# Substitutions in an antibody Fv directed at TusB

The Fv covered a patch of helices and neighbouring loops on TusB, a sulfurtransferase complex subunit from Thermodesulfobacteriota. This surface combined a tyrosine, a methionine and several alanines with basic arginine and lysine side chains. All structures and binding outcomes here were computed, not measured.

Target sequence: MLFLLTTADASVLDTVDRLAADEDKELLLISDAVYLSREAMAEALSSHSIDEVYAEEAALAKRGIKPAAAWEAVSMERIVEIVLDGKKLVQL

Starting Fv: VH: QVQLQQWGAGLLKPSETLSLTCAVYGGSVSGYFWSWIRQPPGKGLEWIGEIFGDIYTLYNPSLKSRVTMSVDTSKNQFSLKVSSVTAADTAVYFCARVDASILAMDVWGKGTTVTVSS VL: QSVLTQPPSASGTPGQRVSISCSGSSSNDGINNVWWYQQLPGTAPKLLIFENDERPSGVPDRFSGSKSGTSASLAISGLRSEDEADYYCAALLIDTDLVVFGTGTKVTVL

The predicted pose of the binder on its target:
Amino acid sequence: MLFLLTTADASVLDTVDRLAADEDKELLLISDAVYLSREAMAEALSSHSIDEVYAEEAALAKRGIKPAAAWEAVSMERIVEIVLDGKKLVQL
Amino acid sequence: QVQLQQWGAGLLKPSETLSLTCAVYGGSVSGYFWSWIRQPPGKGLEWIGEIFGDIYTLYNPSLKSRVTMSVDTSKNQFSLKVSSVTAADTAVYFCARVDASILAMDVWGKGTTVTVSS
Amino acid sequence: QSVLTQPPSASGTPGQRVSISCSGSSSNDGINNVWWYQQLPGTAPKLLIFENDERPSGVPDRFSGSKSGTSASLAISGLRSEDEADYYCAALLIDTDLVVFGTGTKVTVL
Repeated sequence: MLFLLTTADASVLDTVDRLAADEDKELLLISDAVYLSREAMAEALSSHSIDEVYAEEAALAKRGIKPAAAWEAVSMERIVEIVLDGKKLVQL
Repeated sequence: QVQLQQWGAGLLKPSETLSLTCAVYGGSVSGYFWSWIRQPPGKGLEWIGEIFGDIYTLYNPSLKSRVTMSVDTSKNQFSLKVSSVTAADTAVYFCARVDASILAMDVWGKGTTVTVSS
Repeated sequence: QSVLTQPPSASGTPGQRVSISCSGSSSNDGINNVWWYQQLPGTAPKLLIFENDERPSGVPDRFSGSKSGTSASLAISGLRSEDEADYYCAALLIDTDLVVFGTGTKVTVL
């Protein structure tokens, strides 16, 4: 299941857990949500069993941050590919 | 408009634990990053760390072994503890909100003076 | 211990331009943003510049920031007596997400 996040609000991770149930948890992070992709957040994401993280490249550059090594910085073209891959998409 | 009010014991002996609290008014402690910063007398600013809910903490490596931050959502507060204090921990301590959209400490408490006797 | 180095002091007369440098170690992992904070005597710091050159609402446009590589600069044009304060740059260390403050610059208006 692919979750589109736009904010850095911690409460959305509990919602991700509830909505995904036993399904894989993949995050597509745009805007302020890219803050969740930082190395400092890796332990928190691990505790919610997040399988994949995609962070909007332009939002990362604007904020002067990079994703943790396990995660992927993604262009708009790559975002379109991810969204069109056929996974169930939930925007939070 | 968000405002921060901070308090704690201002005079400590060596080896005691410093404990400071910051209350959040006009907003929620949930969903934001919070930071503590200190300033020794006549010196510059030193970042202590940041906290996000009960999800994570990040501490300045020079202090990491002695520092604990926590959030109390029921009281809309966040706090700092520094264990095993020495005279080097004498400073004004500030709490601050971190705005995630700009990664800046955009709201600051007024500071709490902490003195550790020599 | 990463350090952002600033001159300890800077001065000018009213109406002049004062510049404050902020220099750090080379960052090989990408572009780091620089922030500036103003601390008036006896008060808490206040955000002055974010993302190298952006001003929060309420900060006059006579305050301007720039960045080139690992060096940044704050400029105060049209210097006023109310600008007499300590100024700190700050940066996020890209590999560790640690926040580092500069050594601070005391600006004096003559």

Binder residues carry H: (heavy) or L: (light), and target residues have no prefix. Numbering is sequential along each chain, not an antibody scheme. Each step was built on and compared with the reference, the best design up to that point.

## Step 1: H:Y56G

In CDR-H2, H:Y56 hydrogen-bonded to R38 and lay against A40 and M41. Glycine was predicted to be tolerated, and the reference stayed unchanged. H:G56 only grazed A40 and M41, but H:F52 gained contact with L36 and M41, and L:D97 added a backbone hydrogen bond with R38. These gains may have offset the missing ring.

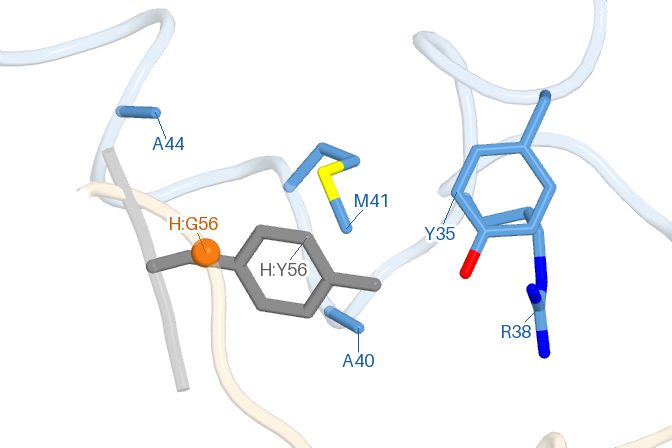
H:Y56G near R38, A40 and M41, with the old side chain gray, the new residue orange and target residues blue. Throughout, dashed lines are the polar contacts of just the one model drawn; the text follows the consensus of the predictions, so the two can differ.

## Step 2: H:I55V/H:Y56F/L:L92E

H:I55 in CDR-H2 rested on A10 and A44, H:Y56 engaged R38, A40 and M41, and L:L92 in CDR-L3 brushed R38, G64 and I65. The combination was predicted to diminish binding sharply. No reliable pose emerged, so the cause was unresolved, although a new charge replacing leucine was a plausible liability.

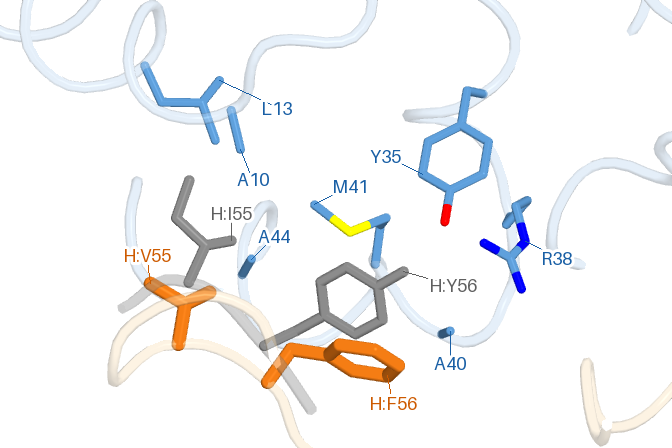
H:I55V/H:Y56F beside A10, R38, A40, M41 and A44.

## Step 3: L:D97E

L:D97 in CDR-L3 leaned on R38 and formed a salt bridge with it. Glutamate was predicted to boost binding strongly, and this variant became the reference. L:E97 lay along R38 and E39 and hydrogen-bonded to the backbone of E39 and A40. The extra methylene probably brought the carboxylate within reach of those amides. Elsewhere, H:F33 gained A8 and H:F52 gained L36 and M41, while H:I55 lost A44.

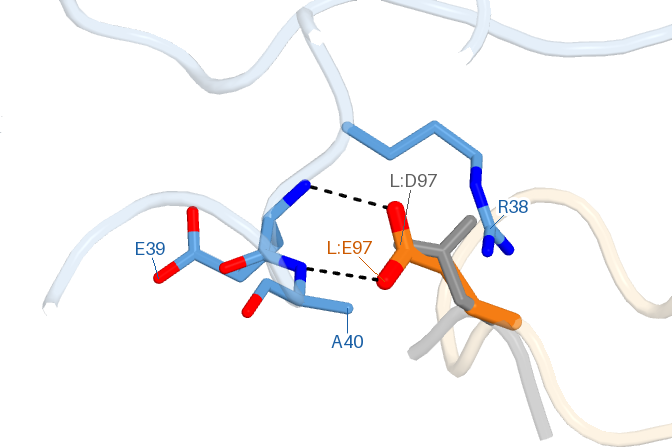
L:D97E with R38, E39 and A40.

## Step 4: H:Y56W

H:Y56 still hydrogen-bonded to R38 and covered A40 and M41. With tryptophan, the Fv was far less likely to bind, by the model. It could not be placed with confidence. Since glycine had been tolerated, excess bulk seemed a likelier cause than the loss of tyrosine's contacts.

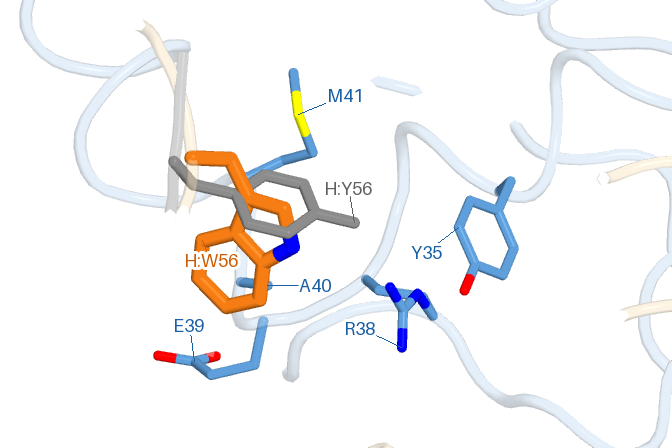
H:Y56W laid onto the reference pose, near R38, A40 and M41.

## Step 5: H:E50N/H:Y56L/L:N33Q

H:E50 in CDR-H2 formed a salt bridge with R38 and a hydrogen bond to Y35. H:Y56 met R38, A40 and M41, and L:N33 in CDR-L1 hydrogen-bonded to the K62 backbone. Together, the substitutions were predicted to be highly damaging. The pose was uncertain. Removing a countercharge for R38 may have contributed, but no substitution was isolated.

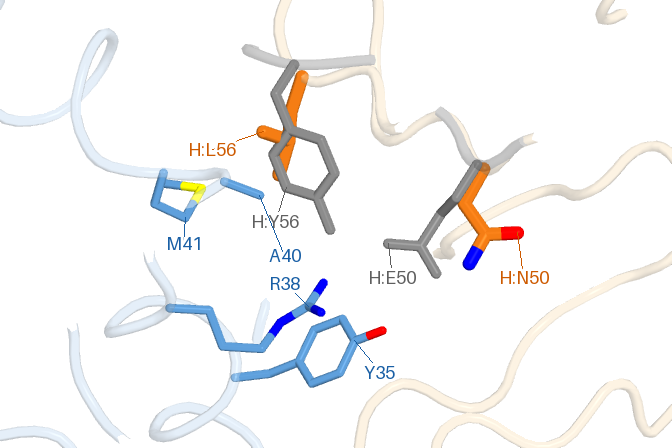
H:E50N/H:Y56L superimposed on the reference pose, with Y35, R38, A40 and M41.

## Step 6: H:F33R/H:E50D/H:Y56F

H:F33 in CDR-H1 sat against A8 and Y35, H:E50 linked Y35 and R38, and H:Y56 contacted R38, A40 and M41. This set was predicted to destabilize the complex severely. The pose shifted: H:R33 hydrogen-bonded to Y35, H:F56 lay on Y35 and R38, and H:D50 had no lasting partner. H:F52 left D9, A10 and L36 for D32 and Y35. Shortening the acid while adding a positive charge may have spoiled the environment around R38.

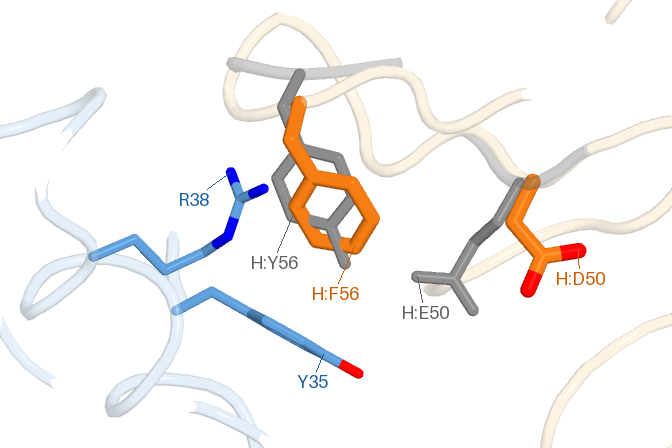
H:E50D/H:Y56F with Y35 and R38, the old binder laid onto the new pose.

## Step 7: H:A100L

H:A100 in CDR-H3 touched D32 and made a backbone hydrogen bond with R63. Leucine was expected to hurt considerably. No dependable complex was obtained. The larger side chain probably lacked room where the loop ran close to the target.

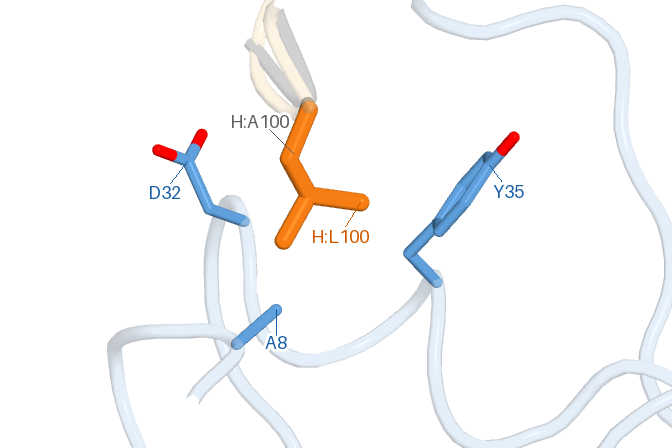
H:A100L placed on the reference pose, near A8, D32 and Y35.

## Step 8: L:D95R

L:D95 in CDR-L3 formed a salt bridge with K66. Arginine was predicted to diminish binding greatly. L:R95 found no stable target contact, and H:F33 lost A8. The reversal likely turned attraction to the lysine into repulsion.

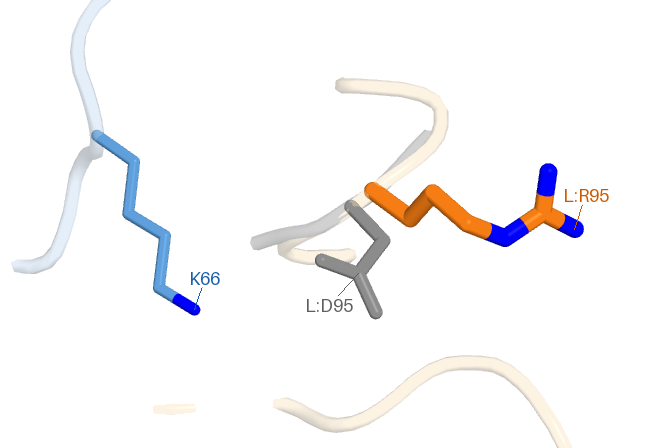
L:D95R and target residue K66.

## Step 9: H:S30V

H:S30 in CDR-H1 made only glancing contact with A10. The valine variant was much less likely to bind, by the model. Its pose was unresolved, and the serine's sparse contacts did not explain the result.

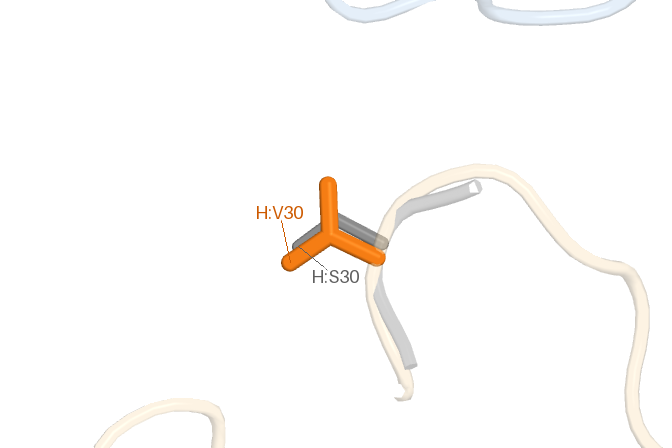
H:S30V, with no target residue close enough to be drawn.

## Step 10: L:L92D

L:L92 lay just within reach of R38, G64 and I65. Aspartate was predicted to be very damaging, and no trustworthy pose resulted. As with the glutamate in step 2, an acid had replaced a hydrophobic residue. The leucine may have supported CDR-L3 in a sheltered spot where charge was costly, despite the nearby arginine.

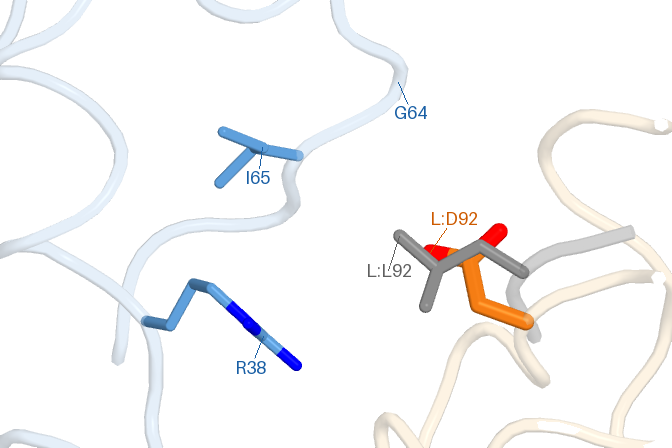
L:L92D near R38, G64 and I65.

## Step 11: H:F52L

H:F52 in CDR-H2 nestled among A8, D9, A10, L36 and M41. Leucine was predicted to destabilize the complex markedly. The model settled on no clear arrangement. A smaller aliphatic group presumably could not span the target's loop and helical residues as the flat ring had.

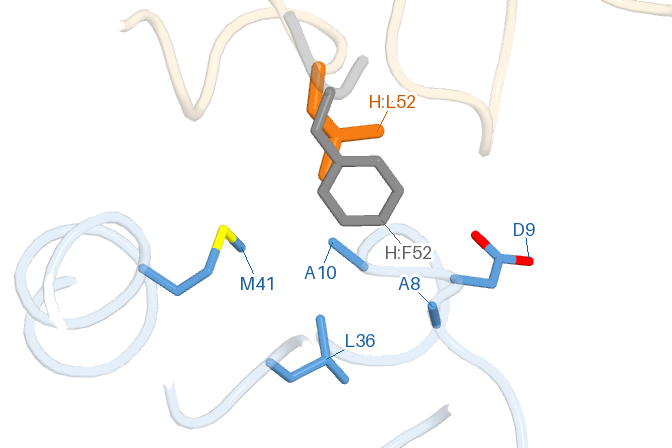
H:F52L among A8, D9, A10, L36 and M41.

## Step 12: H:G31S

H:G31 in CDR-H1 scarcely reached A8. Serine was expected to help, and it joined L:D97E in the reference. H:S31 hydrogen-bonded to D9. Its small hydroxyl probably gave the aspartate a partner without crowding the loop.

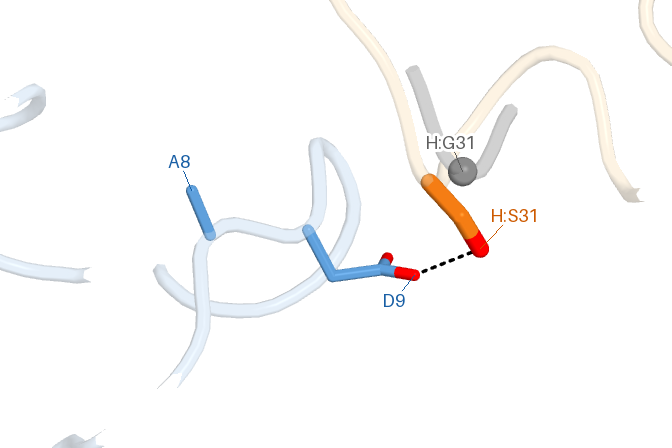
H:G31S beside A8 and D9.

## Step 13: H:S31N/H:E50D/H:S101D

H:S31 bonded to D9, H:E50 engaged Y35 and R38, and H:S101 in CDR-H3 made a backbone hydrogen bond with K62. The trio was predicted to diminish binding substantially. Without a credible pose, the effects could not be separated. Like steps 5 and 6, this one altered H:E50, suggesting that its length and charge mattered, although it was never changed alone.

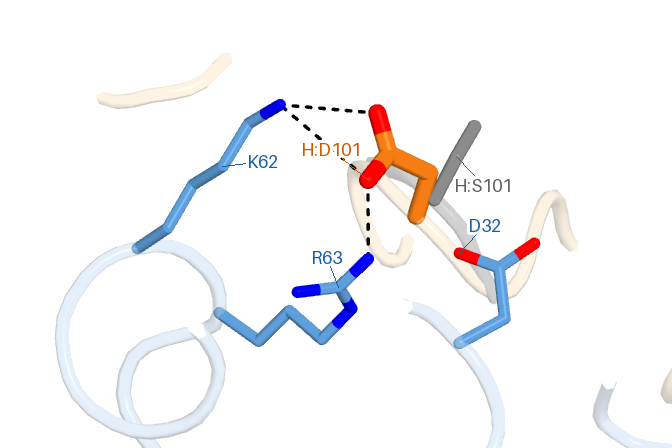
H:S101D near D32, K62 and R63.

## Step 14: H:L58I/H:V98L/H:L103V

H:L58 in CDR-H2 skimmed R38. In CDR-H3, H:V98 lightly touched Y35, and H:L103 rested against Y35 and R63. The set was predicted to be advantageous and was carried into the reference. H:I58 now met A40, H:L98 pressed on Y35, and H:V103 kept Y35 and R63. H:A100 exchanged D32 for Y35. Closer hydrophobic packing around that tyrosine was a likely reason, but no single substitution could be credited.

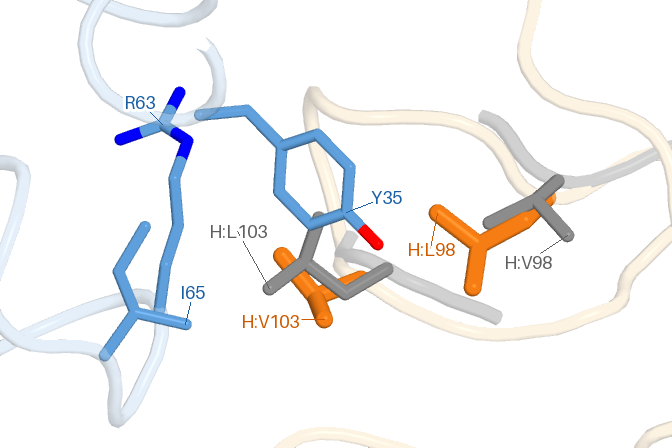
H:V98L/H:L103V with Y35, R63 and I65.

## Step 15: H:F52I

H:F52 now contacted D9, A10, L36 and M41. Isoleucine was expected to hurt badly. H:I52 retained only M41. The H:S31 bond to D9, a backbone hydrogen bond between H:S30 and A10, and the H:I55 contact with M41 also disappeared. Taken with step 11, this suggested that hydrophobicity alone was insufficient and that the ring helped seat neighbouring residues.

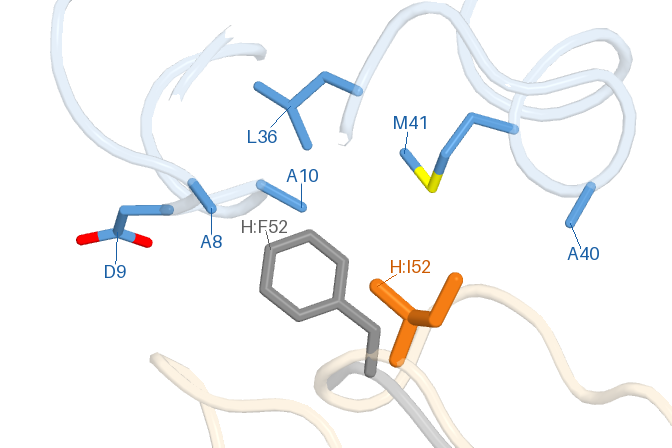
H:F52I with D9, A10, L36 and M41.

## Step 16: H:I55V

H:I55 lay against A10 and M41. Valine was predicted to be tolerated, with no clear gain, so the reference was kept. H:V55 held the same partners, suggesting that isoleucine's extra carbon was dispensable. This substitution alone was therefore unlikely to explain step 2.

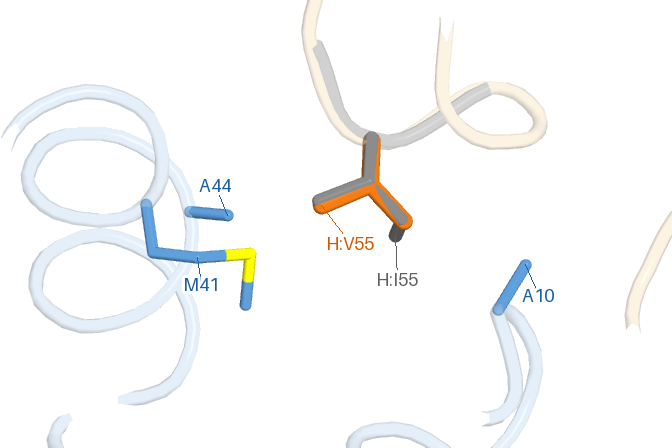
H:I55V near A10, M41 and A44.

## The final design

The best design was the reference from step 14, carrying H:G31S/H:L58I/H:V98L/H:L103V/L:D97E. By the model, it was far more likely to bind than the starting Fv, and its interface was confidently predicted.

Final Fv: VH: QVQLQQWGAGLLKPSETLSLTCAVYGGSVSSYFWSWIRQPPGKGLEWIGEIFGDIYTIYNPSLKSRVTMSVDTSKNQFSLKVSSVTAADTAVYFCARLDASIVAMDVWGKGTTVTVSS VL: QSVLTQPPSASGTPGQRVSISCSGSSSNDGINNVWWYQQLPGTAPKLLIFENDERPSGVPDRFSGSKSGTSASLAISGLRSEDEADYYCAALLIDTELVVFGTGTKVTVL

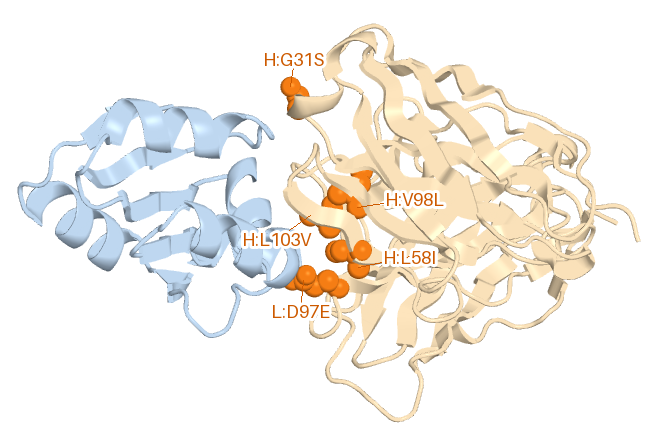
The final complex, with TusB pale blue, the Fv pale orange and side chains that differ from the start as orange spheres.

## What the predictions favored on TusB

The predictions favored a fitted hydrophobic centre. An aromatic ring at H:52 spanned D9, A10, L36 and M41, while H:F33, H:L98, H:V103 and a small residue at H:100 surrounded Y35. Either isoleucine or valine served at H:55.

Acidic side chains matched the target's basic ones. In the final model, H:E50 and L:E97 paired with R38, L:D95 with K66, and L:E51, which was never varied, with K62. Glutamate was preferred to aspartate at L:97, where it reached the E39 and A40 backbone, and serine at H:31 supplied a hydrogen bond to D9.

The predictions argued against leucine or isoleucine at H:52, added bulk at H:100, a positive charge at L:95, and tryptophan at H:56, where glycine was accepted. They also disfavored an acid at L:92 and valine at H:30, so light contact with the target did not make a position safe to change.